Biochemist: The target is a thioredoxin-dependent peroxiredoxin from bacteria, and the binder is a 63-residue minibinder.
Target sequence: MTTATAAPETTPISLGSIAPDFSLPDSENKQWKLSKFLGKKPVALFFYPLDWSPTCTKENACFSRDLSRFGKCAEVAGISIDSVWSHKAWKTHMGLNHTLLADMQRKVCKAYGLYFPDANISQRATVLIGKNGKIAWVHVEPDITKERDYKELEDQLAKLQ
Starting binder sequence: SKEAEKIMKKAQKLFDKLEKKGKISEDLRVPFEALKEIYAEEPGHRPAVRIAMNEIYEEMKKL

This is the structural model for those sequences.
Amino acid sequence: MTTATAAPETTPISLGSIAPDFSLPDSENKQWKLSKFLGKKPVALFFYPLDWSPTCTKENACFSRDLSRFGKCAEVAGISIDSVWSHKAWKTHMGLNHTLLADMQRKVCKAYGLYFPDANISQRATVLIGKNGKIAWVHVEPDITKERDYKELEDQLAKLQ
Amino acid sequence: SKEAEKIMKKAQKLFDKLEKKGKISEDLRVPFEALKEIYAEEPGHRPAVRIAMNEIYEEMKKL
């Protein structure tokens, strides 16, 4: 965002800090809880602004096709402010296979310092959480209309092996 | 608000024009209709819908 105003609550969560725990419904309305996976495998959280946009559609379609490369090494979940209904419909339309979590109250994106108040959404960001429950890597895309590059995520996951 | 209403109207006009020409695929139609529904039913999402609908509008201009 070339016109973003500075706000304290948009400062991304720090490397090495304890990842805030949370529980959010997935597209089948089942609760997904972060702490269930900690101690077992790394977790990659894939924050994105909104279902149905062309940018998010392209990004999530590519990610879903490549999911097998990441899913053996990490638990993966996409997070947006959309409803369970929107996620289910979007996954069906696109044939998406990865977990999508509904942060409708914006609580999780705010806890991770990724809330973008101008549009009442999360920023486009990738958060990697180690097995030890600490933030291992955070990358926020400076332009929420641009797709993220998964190569750096792959490199960061390799460092945790 | 006014910016969101403006893009919704512009996008609808272009969509209707392209639909008459048979240029609207399901890959465009379904997201377009879903965003209109979100716009109508979720007032708190309207700033985000404006951004997403503008992206759809720009894609439609290429058709």
């Amino acid at each position: 965002m070339t016109t973003a105003t500075a706000a304290p609550e948009t400062t991304p969560i720090s490397l090495g800090s304890i990842a805030p725990d949370f529980s959010l419904p997935d597209s089948e309305n089942k609760q997904w809880k972060l702490s269930k996976f900690l101690g077992k495998k790394p977790v990659a959280l894939f924050f994105y602004p909104l279902d149905w946009s062309p940018t998010c559609t392209k990004e999530n379609a590519c990610f879903s096709r490549d999911l097998s490369r990441f899913g053996k090494c990490a638990e993966v979940a996409g997070i947006s402010i959309d409803s369970v209904w929107s996620h289910k419909a979007w996954k069906t339309h696109m044939g998406l296979n990865h977990t999508l979590l509904a942060d409708m109250q914006r609580k999780v994106c705010k806890a991770y310092g990724l809330y973008f108040p101008d549009a009442n959404i999360s920023q486009r960001a990738t958060v990697l959480i180690g097995k030890n429950g600490k933030i291992a890597w955070v990358h926020v895309e400076p332009d929420i209309t641009k797709e993220r590059d998964y190569k750096e995520l792959e490199d960061q996951l390799a460092k945790l092996q | 608000s006014k910016e969101a209403e403006k893009i919704m109207k512009k996008a609808q006009k272009l969509f209707d024009k392209l639909e008459k020409k048979g240029k609207i695929s399901e890959d465009l139609r379904v997201p377009f209709e879903a965003l209109k529904e979100i716009y109508a039913e979720e007032p708190g999402h309207r700033p985000a819908v404006r951004i997403a609908m503008n992206e759809i509008y720009e894609e439609m201009k290429k058709l």
Structures and outcomes alike are computed here: each verdict on binding is a prediction drawn from a modelled interface, not a measurement. Take Asp27 to Ile in the binder's helix 2. Is it expected to increase the affinity of the binder for the target?

Structural biologist: No; a decrease is expected. In the parent, Asp27 only grazes the target's His93. With Ile27 the model no longer settles on a trustworthy placement, so there are no new contacts to read. An inference is that a greasy side chain is a poor replacement for a charged one beside a polar histidine. The parent keeps Asp27.

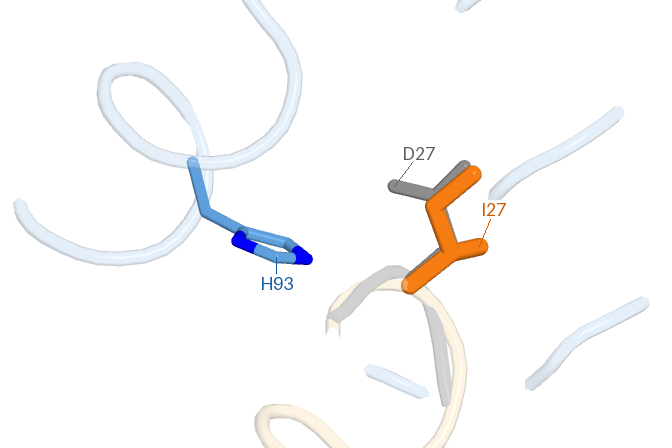
Close-up of Asp27 to Ile near the target's His93, with the old side chain in gray, the new one in orange and the target in blue. The close-ups each come from a single predicted structure, whose polar contacts are dashed; only those that persist from model to model count as bonds in the text.

Biochemist: Next, Ala34 to Gly, also in helix 2. If it were adopted, would it be worth keeping for binding purposes?

Structural biologist: No, predicted binding declines with it. Ala34 lies against the target's Trp52, alongside Val30, Pro31 and Leu35 of the binder. Glycine has no side chain to offer that ring, and the modelled interface becomes uncertain. The likely reason is the lost methyl group, small as it is. Ala34 stays in the parent.

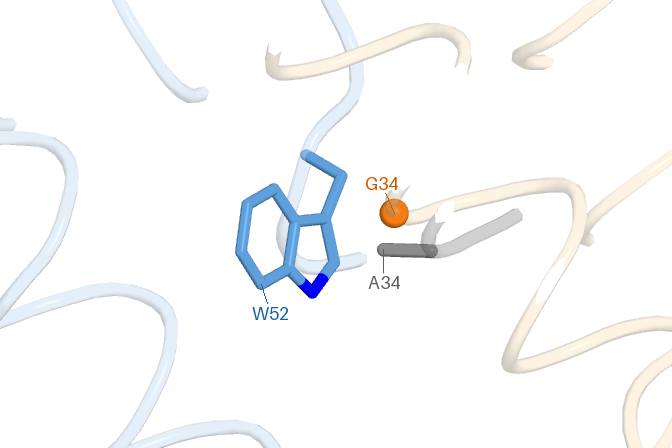
Close-up of Ala34 to Gly, with the target's Trp52.

Biochemist: Now the loop before helix 3. Compared with the parent, does the His45 to Phe mutant have improved binding to the target?

Structural biologist: No, binding is predicted to decline. His45 does two jobs in the parent: it rests against the target's Ile81 and hydrogen-bonds to the target's Arg106. Phenylalanine could in principle still touch Ile81, but its side chain cannot form an ordinary hydrogen bond with Arg106. That loss probably matters, although the mutant's pose is too uncertain to show what replaces it. The parent keeps His45.

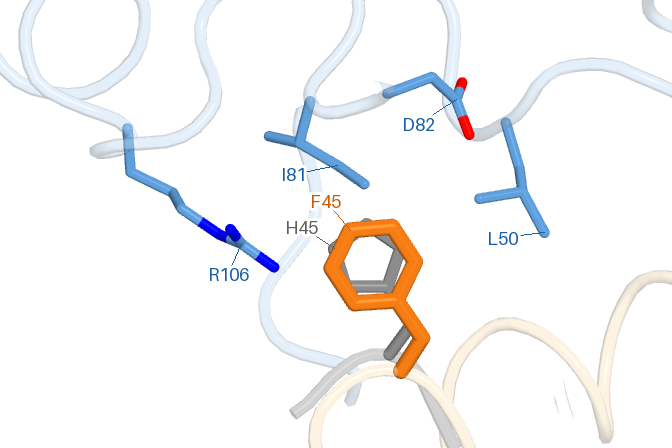
Close-up of His45 to Phe, with the target's Leu50, Ile81, Asp82 and Arg106.

Biochemist: Same position, different chemistry: His45 to Asn. Does this mutant retain less affinity for the target than the parent?

Structural biologist: No, it is predicted to hold more. Asn45 gives up the contact with the target's Ile81 but keeps the hydrogen bond to Arg106. The inference is that a compact polar side chain suits this spot, and that the bond to arginine counts for more than the contact with isoleucine. Asn45 is carried forward into a new parent.

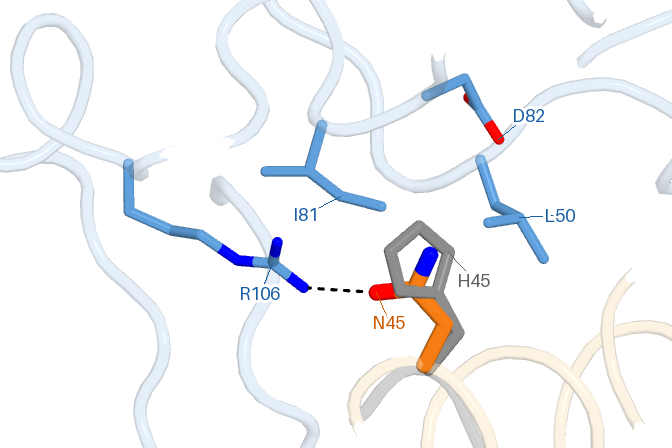
Close-up of His45 to Asn, with the target's Leu50, Ile81, Asp82 and Arg106.

Biochemist: Consider a double mutant of that parent, Ala34 to Pro with Asn45 to Phe. Is it correct to say that it outperforms the parent in binding the target?

Structural biologist: Incorrect; it is predicted to underperform by a wide margin. In the parent, Ala34 sits on the target's Trp52 and Asn45 bonds to Arg106. With both changed, no reliable interface emerges. Proline tends to disturb a helix and phenylalanine removes the polar partner for arginine, so either could contribute. The pair cannot be split, though Phe45 also did poorly by itself in place of His45. Neither mutation is kept.

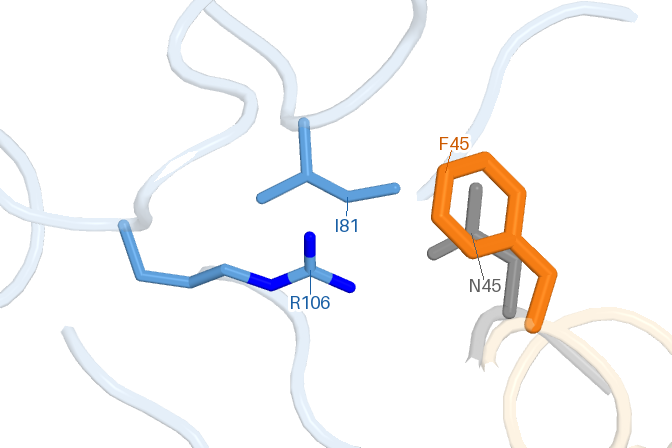
Close-up of Asn45 to Phe from the double mutant, with the target's Ile81 and Arg106.

Biochemist: On to helix 3, and Glu55 to Tyr. Could it cost the binder some of its grip on the target?

Structural biologist: Yes, the predicted grip loosens severely. Glu55 is a busy residue: it lies against the target's Pro54 and hydrogen-bonds to Thr55, through both that residue's backbone and its side chain. Tyrosine brings a bulky ring and no negative charge, and the model loses confidence in the interface. A fair inference is that the ring cannot stand in for the compact, charged carboxylate here. Glu55 remains.

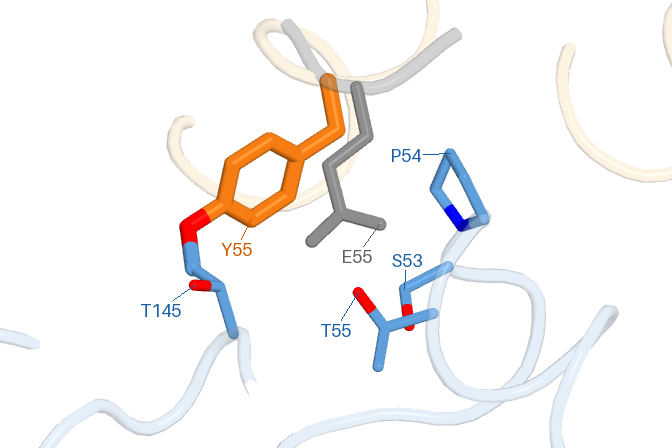
Close-up of Glu55 to Tyr, with the target's Ser53, Pro54, Thr55 and Thr145.

Biochemist: One residue along is Ile56. Is Ile56 to Trp expected to increase the affinity of the binder for the target?

Structural biologist: Yes, an increase is expected. Ile56 touches the target's Pro54. Trp56 keeps that contact and adds a hydrogen bond from its side chain to the backbone of the target's Trp52. Tryptophan combines a broad aromatic surface with a polar N–H group, which probably explains why it can do both. Trp56 joins Asn45 in the parent.

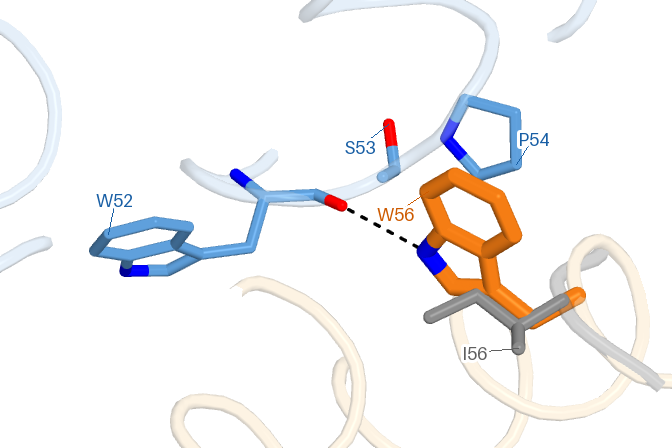
Close-up of Ile56 to Trp, with the target's Trp52, Ser53 and Pro54.

Biochemist: Another double mutant: Ala34 to Lys in helix 2 and Ala52 to Pro in helix 3. If adopted, would the pair be worth keeping for binding purposes?

Structural biologist: No, predicted binding declines with it. The contacts alone would not suggest that. Lys34 still touches the target's Trp52, while Pro52 keeps Ala52's contact with Ser53 and adds Leu50. Ala48 even gains a backbone-to-backbone hydrogen bond with the target's Ala119. Proline's habit of disrupting helices is one possible cause, but the two mutations were not separated. Both alanines stay.

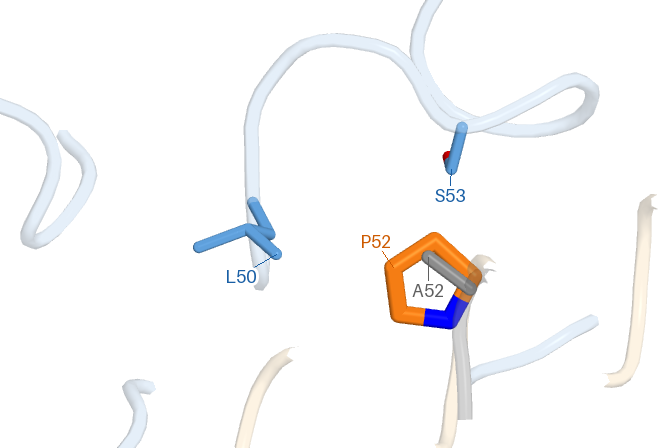
Close-up of Ala52 to Pro from the double mutant, with the target's Leu50 and Ser53.

Biochemist: Back at the start of helix 2, compare Glu26 to Tyr with the parent. Has binding to the target improved?

Structural biologist: No, binding is predicted to decline. Glu26 hardly reaches the target's His93, whereas Tyr26 settles firmly against it. So the mutant gains a contact and still falls behind, and the listed contacts do not explain why. The lesson is that an extra contact at the edge is no guarantee of better predicted binding. Glu26 is retained.

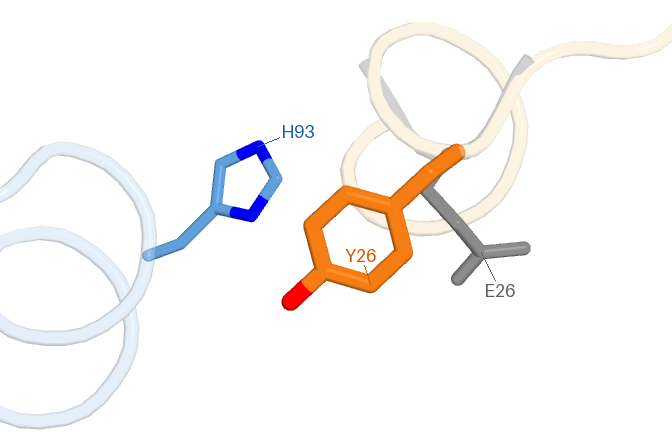
Close-up of Glu26 to Tyr, with the target's His93.

Biochemist: Returning to the loop, take Asn45 to Leu. Does this mutant retain less affinity for the target than the parent?

Structural biologist: Yes, it is predicted to retain less. Leu45 trades the hydrogen bond with the target's Arg106 for contact with Ile81, and Gly44 loses its backbone hydrogen bond to Asn120. There are gains elsewhere: Ala48 meets Ile121, Glu55 meets Thr145, and Glu59 forms a salt bridge with the target's Lys58. They do not make up the difference. Presumably a purely greasy side chain leaves the arginine without a polar partner. Asn45 stays.

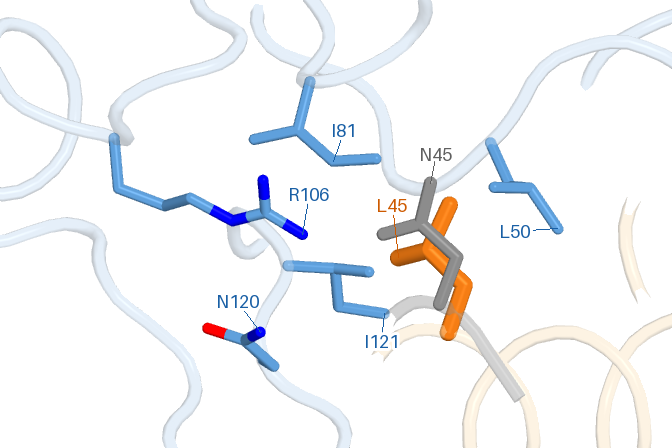
Close-up of Asn45 to Leu, with the target's Leu50, Ile81, Arg106, Asn120 and Ile121.

Biochemist: Further along helix 3 is Glu59 to Pro. Is it correct to say that this mutant outperforms the parent in binding the target?

Structural biologist: Incorrect; it is predicted to underperform. Glu59 lies against the target's Pro54, and Pro59 has no lasting contact with the target. The effect spreads: Trp56 loses both its hydrogen bond to the backbone of Trp52 and its contact with Pro54. Binder residue Glu42 gains a hydrogen bond to the target's Ser83, which is not enough to compensate. A proline disturbing the helix would fit these losses. The parent keeps Glu59.

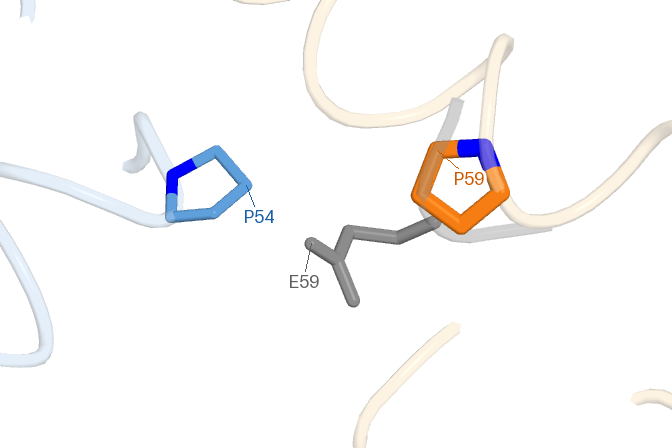
Close-up of Glu59 to Pro, with the target's Pro54.

Biochemist: Now a pair, Glu37 to Lys in helix 2 and Pro47 to Gly at the beginning of helix 3. Could it cost the binder some of its grip on the target?

Structural biologist: No, the predicted grip tightens. In the current parent Glu37 has no steady contact with the target, though in the starting design it touched Trp85. Lys37 lies against Trp85, and neighbouring Ile38 now reaches that ring too. Meanwhile Gly47 keeps only a trace of Pro47's contact with Ala119. A positive charge is often comfortable beside an aromatic ring, so Lys37 may be helping, but the two mutations came together and the credit cannot be divided. Both are carried forward.

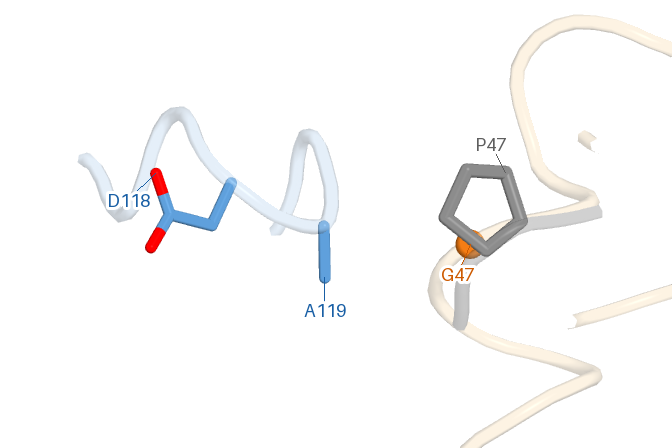
Close-up of Pro47 to Gly from the double mutant, with the target's Asp118 and Ala119.

Biochemist: Ile38 now touches Trp85. Is Ile38 to Phe expected to increase the affinity of the binder for the target?

Structural biologist: No; a large decrease is expected. Phe38 leaves Trp85 and turns to the target's Leu50 and Ile81 instead. Trp56 gains contact with Ser53, but Asn45 loses its hydrogen bond to Arg106. The larger aromatic ring probably does not fit without disturbing its surroundings, including that polar contact. Ile38 stays.

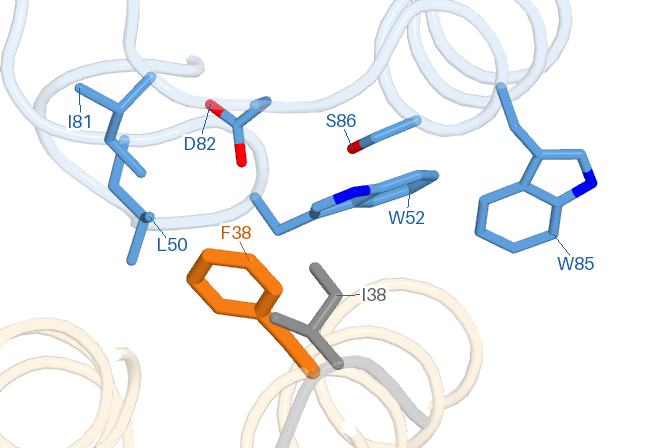
Close-up of Ile38 to Phe, with the target's Leu50, Trp52, Ile81, Asp82, Trp85 and Ser86.

Biochemist: A subtler change in helix 3 is Ile51 to Val. If it were adopted, would it be worth keeping for binding purposes?

Structural biologist: Not especially; predicted binding barely changes. Ile51 makes only faint contact with the target's Ala119, Ile121 and Ile144. Val51 is just as light a presence, near Leu50, Ala119 and Ile121. Both are greasy and differ little in size, which probably accounts for the similar result. The parent keeps Ile51.

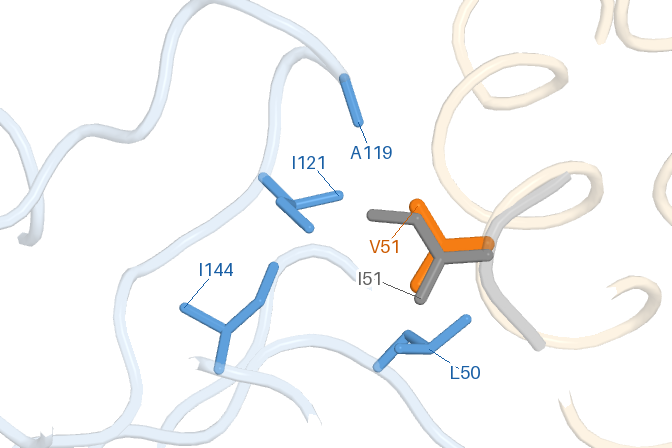
Close-up of Ile51 to Val, with the target's Leu50, Ala119, Ile121 and Ile144.

Biochemist: And its neighbour, Arg50 to His? Compared with the parent, has binding to the target improved?

Structural biologist: No, binding is predicted to be on a par. Arg50 makes only passing contact with the target's Ala119, and His50 makes no steady contact at all. With so little at stake in the parent, little seems to be lost. Arg50 is left in place.

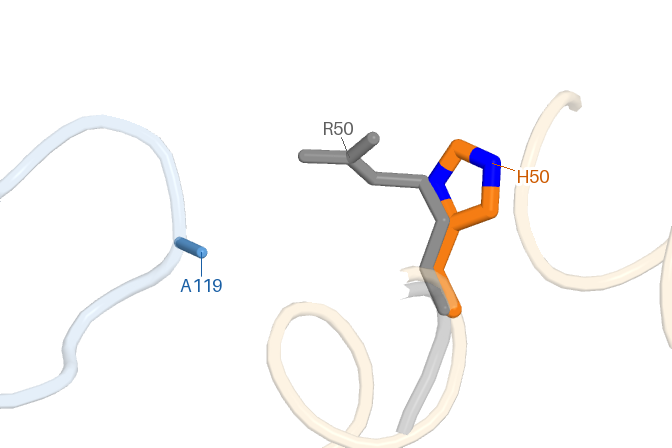
Close-up of Arg50 to His, with the target's Ala119.

Biochemist: At position 26 again, this time Glu26 to Asp. Does the mutant retain less affinity for the target than the parent?

Structural biologist: No, it is predicted to retain about the same. Both side chains merely graze the target's His93. Aspartate is shorter but keeps the negative charge, so the chemistry at this edge hardly changes. Glu26 remains in the parent.

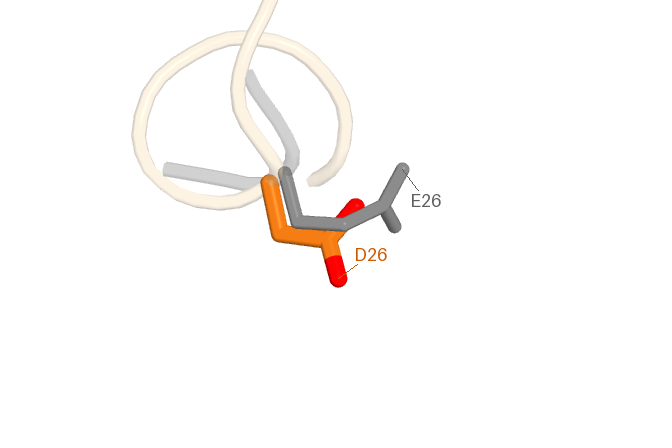
Close-up of Glu26 to Asp, with no target residue close enough to be drawn.

Biochemist: Here is a double mutant that enlarges two alanines: Ala34 to Val and Ala48 to Phe. Is it correct to say that it outperforms the parent in binding the target?

Structural biologist: Incorrect; it is predicted to underperform badly. In the parent, Ala34 rests on the target's Trp52 and Ala48 on Leu50. With both enlarged, the model finds no dependable arrangement. Crowding is a reasonable inference, since phenylalanine in particular is far bulkier than alanine, but the pair does not show which mutation does the harm. Both alanines stay.

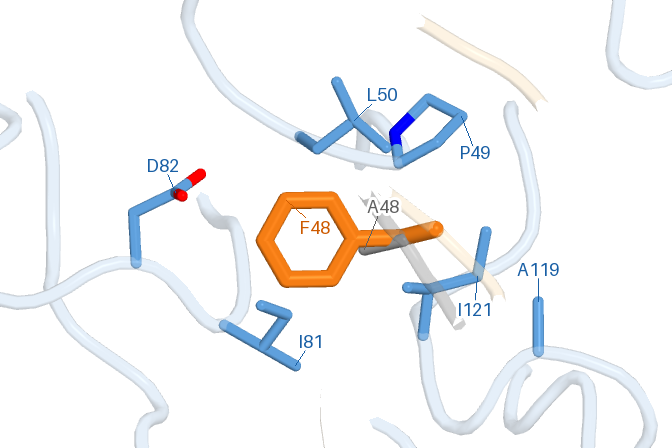
Close-up of Ala48 to Phe from the double mutant, with the target's Pro49, Leu50, Ile81, Asp82, Ala119 and Ile121.

Biochemist: Going smaller instead, consider Ala52 to Gly in helix 3. Could it cost the binder some of its grip on the target?

Structural biologist: No, the predicted grip tightens. Ala52 touches the target's Leu50 and Ser53. Gly52 has only light contact with those two and with Pro54. On contacts alone this looks like a loss, so they do not explain the gain. Glycine does take up less space, but whether that is the cause remains open. Gly52 enters the parent.

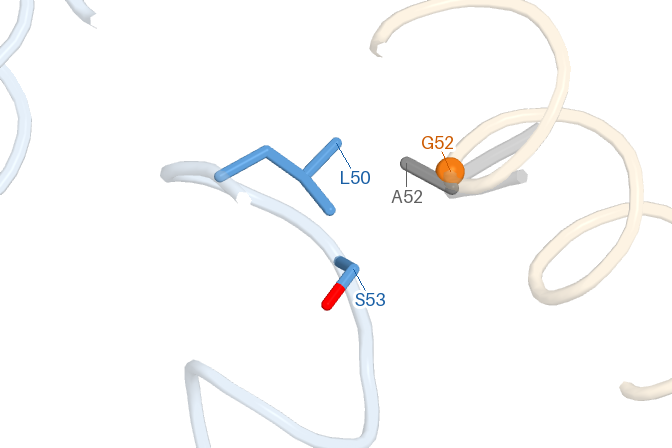
Close-up of Ala52 to Gly, with the target's Leu50 and Ser53.

Biochemist: Position 45 once more, with Asn45 to Pro. Is it expected to increase the affinity of the binder for the target?

Structural biologist: No; a large decrease is expected. Pro45 loses the hydrogen bond to the target's Arg106 and only skims that residue and Ile81. Gly44 also loses its backbone hydrogen bond to Asn120. Proline's side chain has no polar group to offer the arginine, which is the likeliest reason. Asn45 stays.

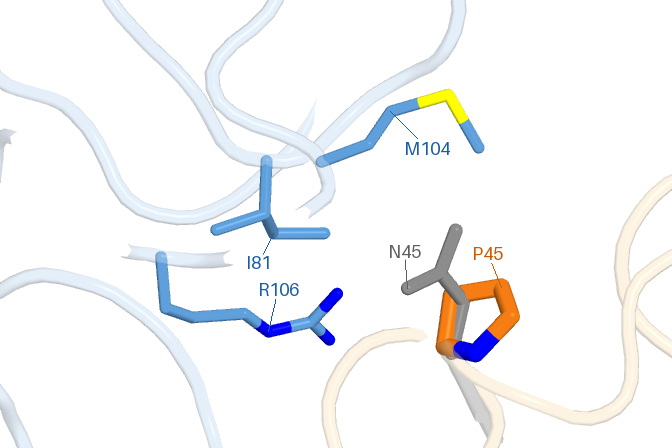
Close-up of Asn45 to Pro, with the target's Ile81, Met104 and Arg106.

Biochemist: Which design stands as the best overall, and what does it carry?

Structural biologist: It is the parent with Lys37, Asn45, Gly47, Gly52 and Trp56, and it is predicted to bind far better than the starting design.
Final binder sequence: SKEAEKIMKKAQKLFDKLEKKGKISEDLRVPFEALKKIYAEEPGNRGAVRIGMNEWYEEMKKL

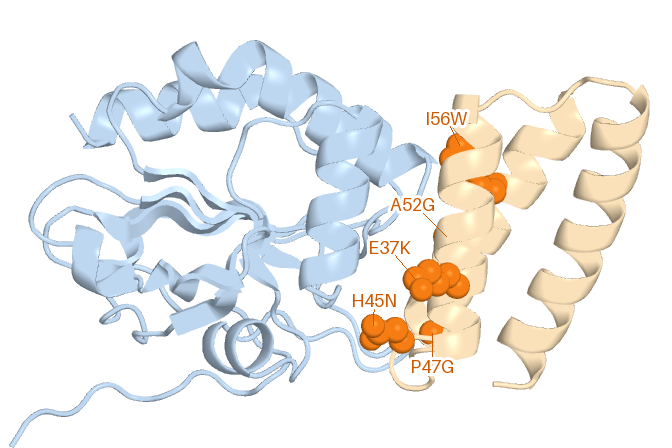
The whole final complex, with the target in pale blue, the binder in pale orange and the side chains that differ from the start as orange spheres.

Biochemist: What, then, does this target want from a binder?

Structural biologist: The predictions favor a greasy, closely fitted patch from helix 2 over the target's Trp52: Val30, Pro31, Ala34 and Leu35. At 34, glycine alone does worse; proline, lysine and valine appear only in losing pairs, so their individual effects are unknown. Nearby, Ile38 suits Trp85 better than phenylalanine does. Lys37 also touches Trp85, but its benefit cannot be separated from that of Gly47.

In the loop, position 45 wants a small polar side chain to bond with the target's Arg106. Asparagine is favored over histidine, leucine and proline, and phenylalanine fails in both settings tried, once alongside another mutation. Gly44 adds backbone hydrogen bonds to Arg106 and Asn120.

On helix 3, keep Glu55 for Pro54 and Thr55, and Trp56 for Pro54 and the backbone of Trp52. Glu59 also supports Pro54, and proline there is unfavorable. Gly52 is favored over alanine, for reasons the contacts leave unclear. Ala48 fits against Leu50; phenylalanine there was tried only in a losing pair.

At the edge, positions 26 and 27 favor their acidic residues over tyrosine and isoleucine respectively, while aspartate serves as well as glutamate at 26. Positions 50 and 51 tolerate the modest changes tried. Overall, the predictions advise against putting bulk or grease where a compact or polar side chain already fits, and against judging a mutation by its number of contacts alone.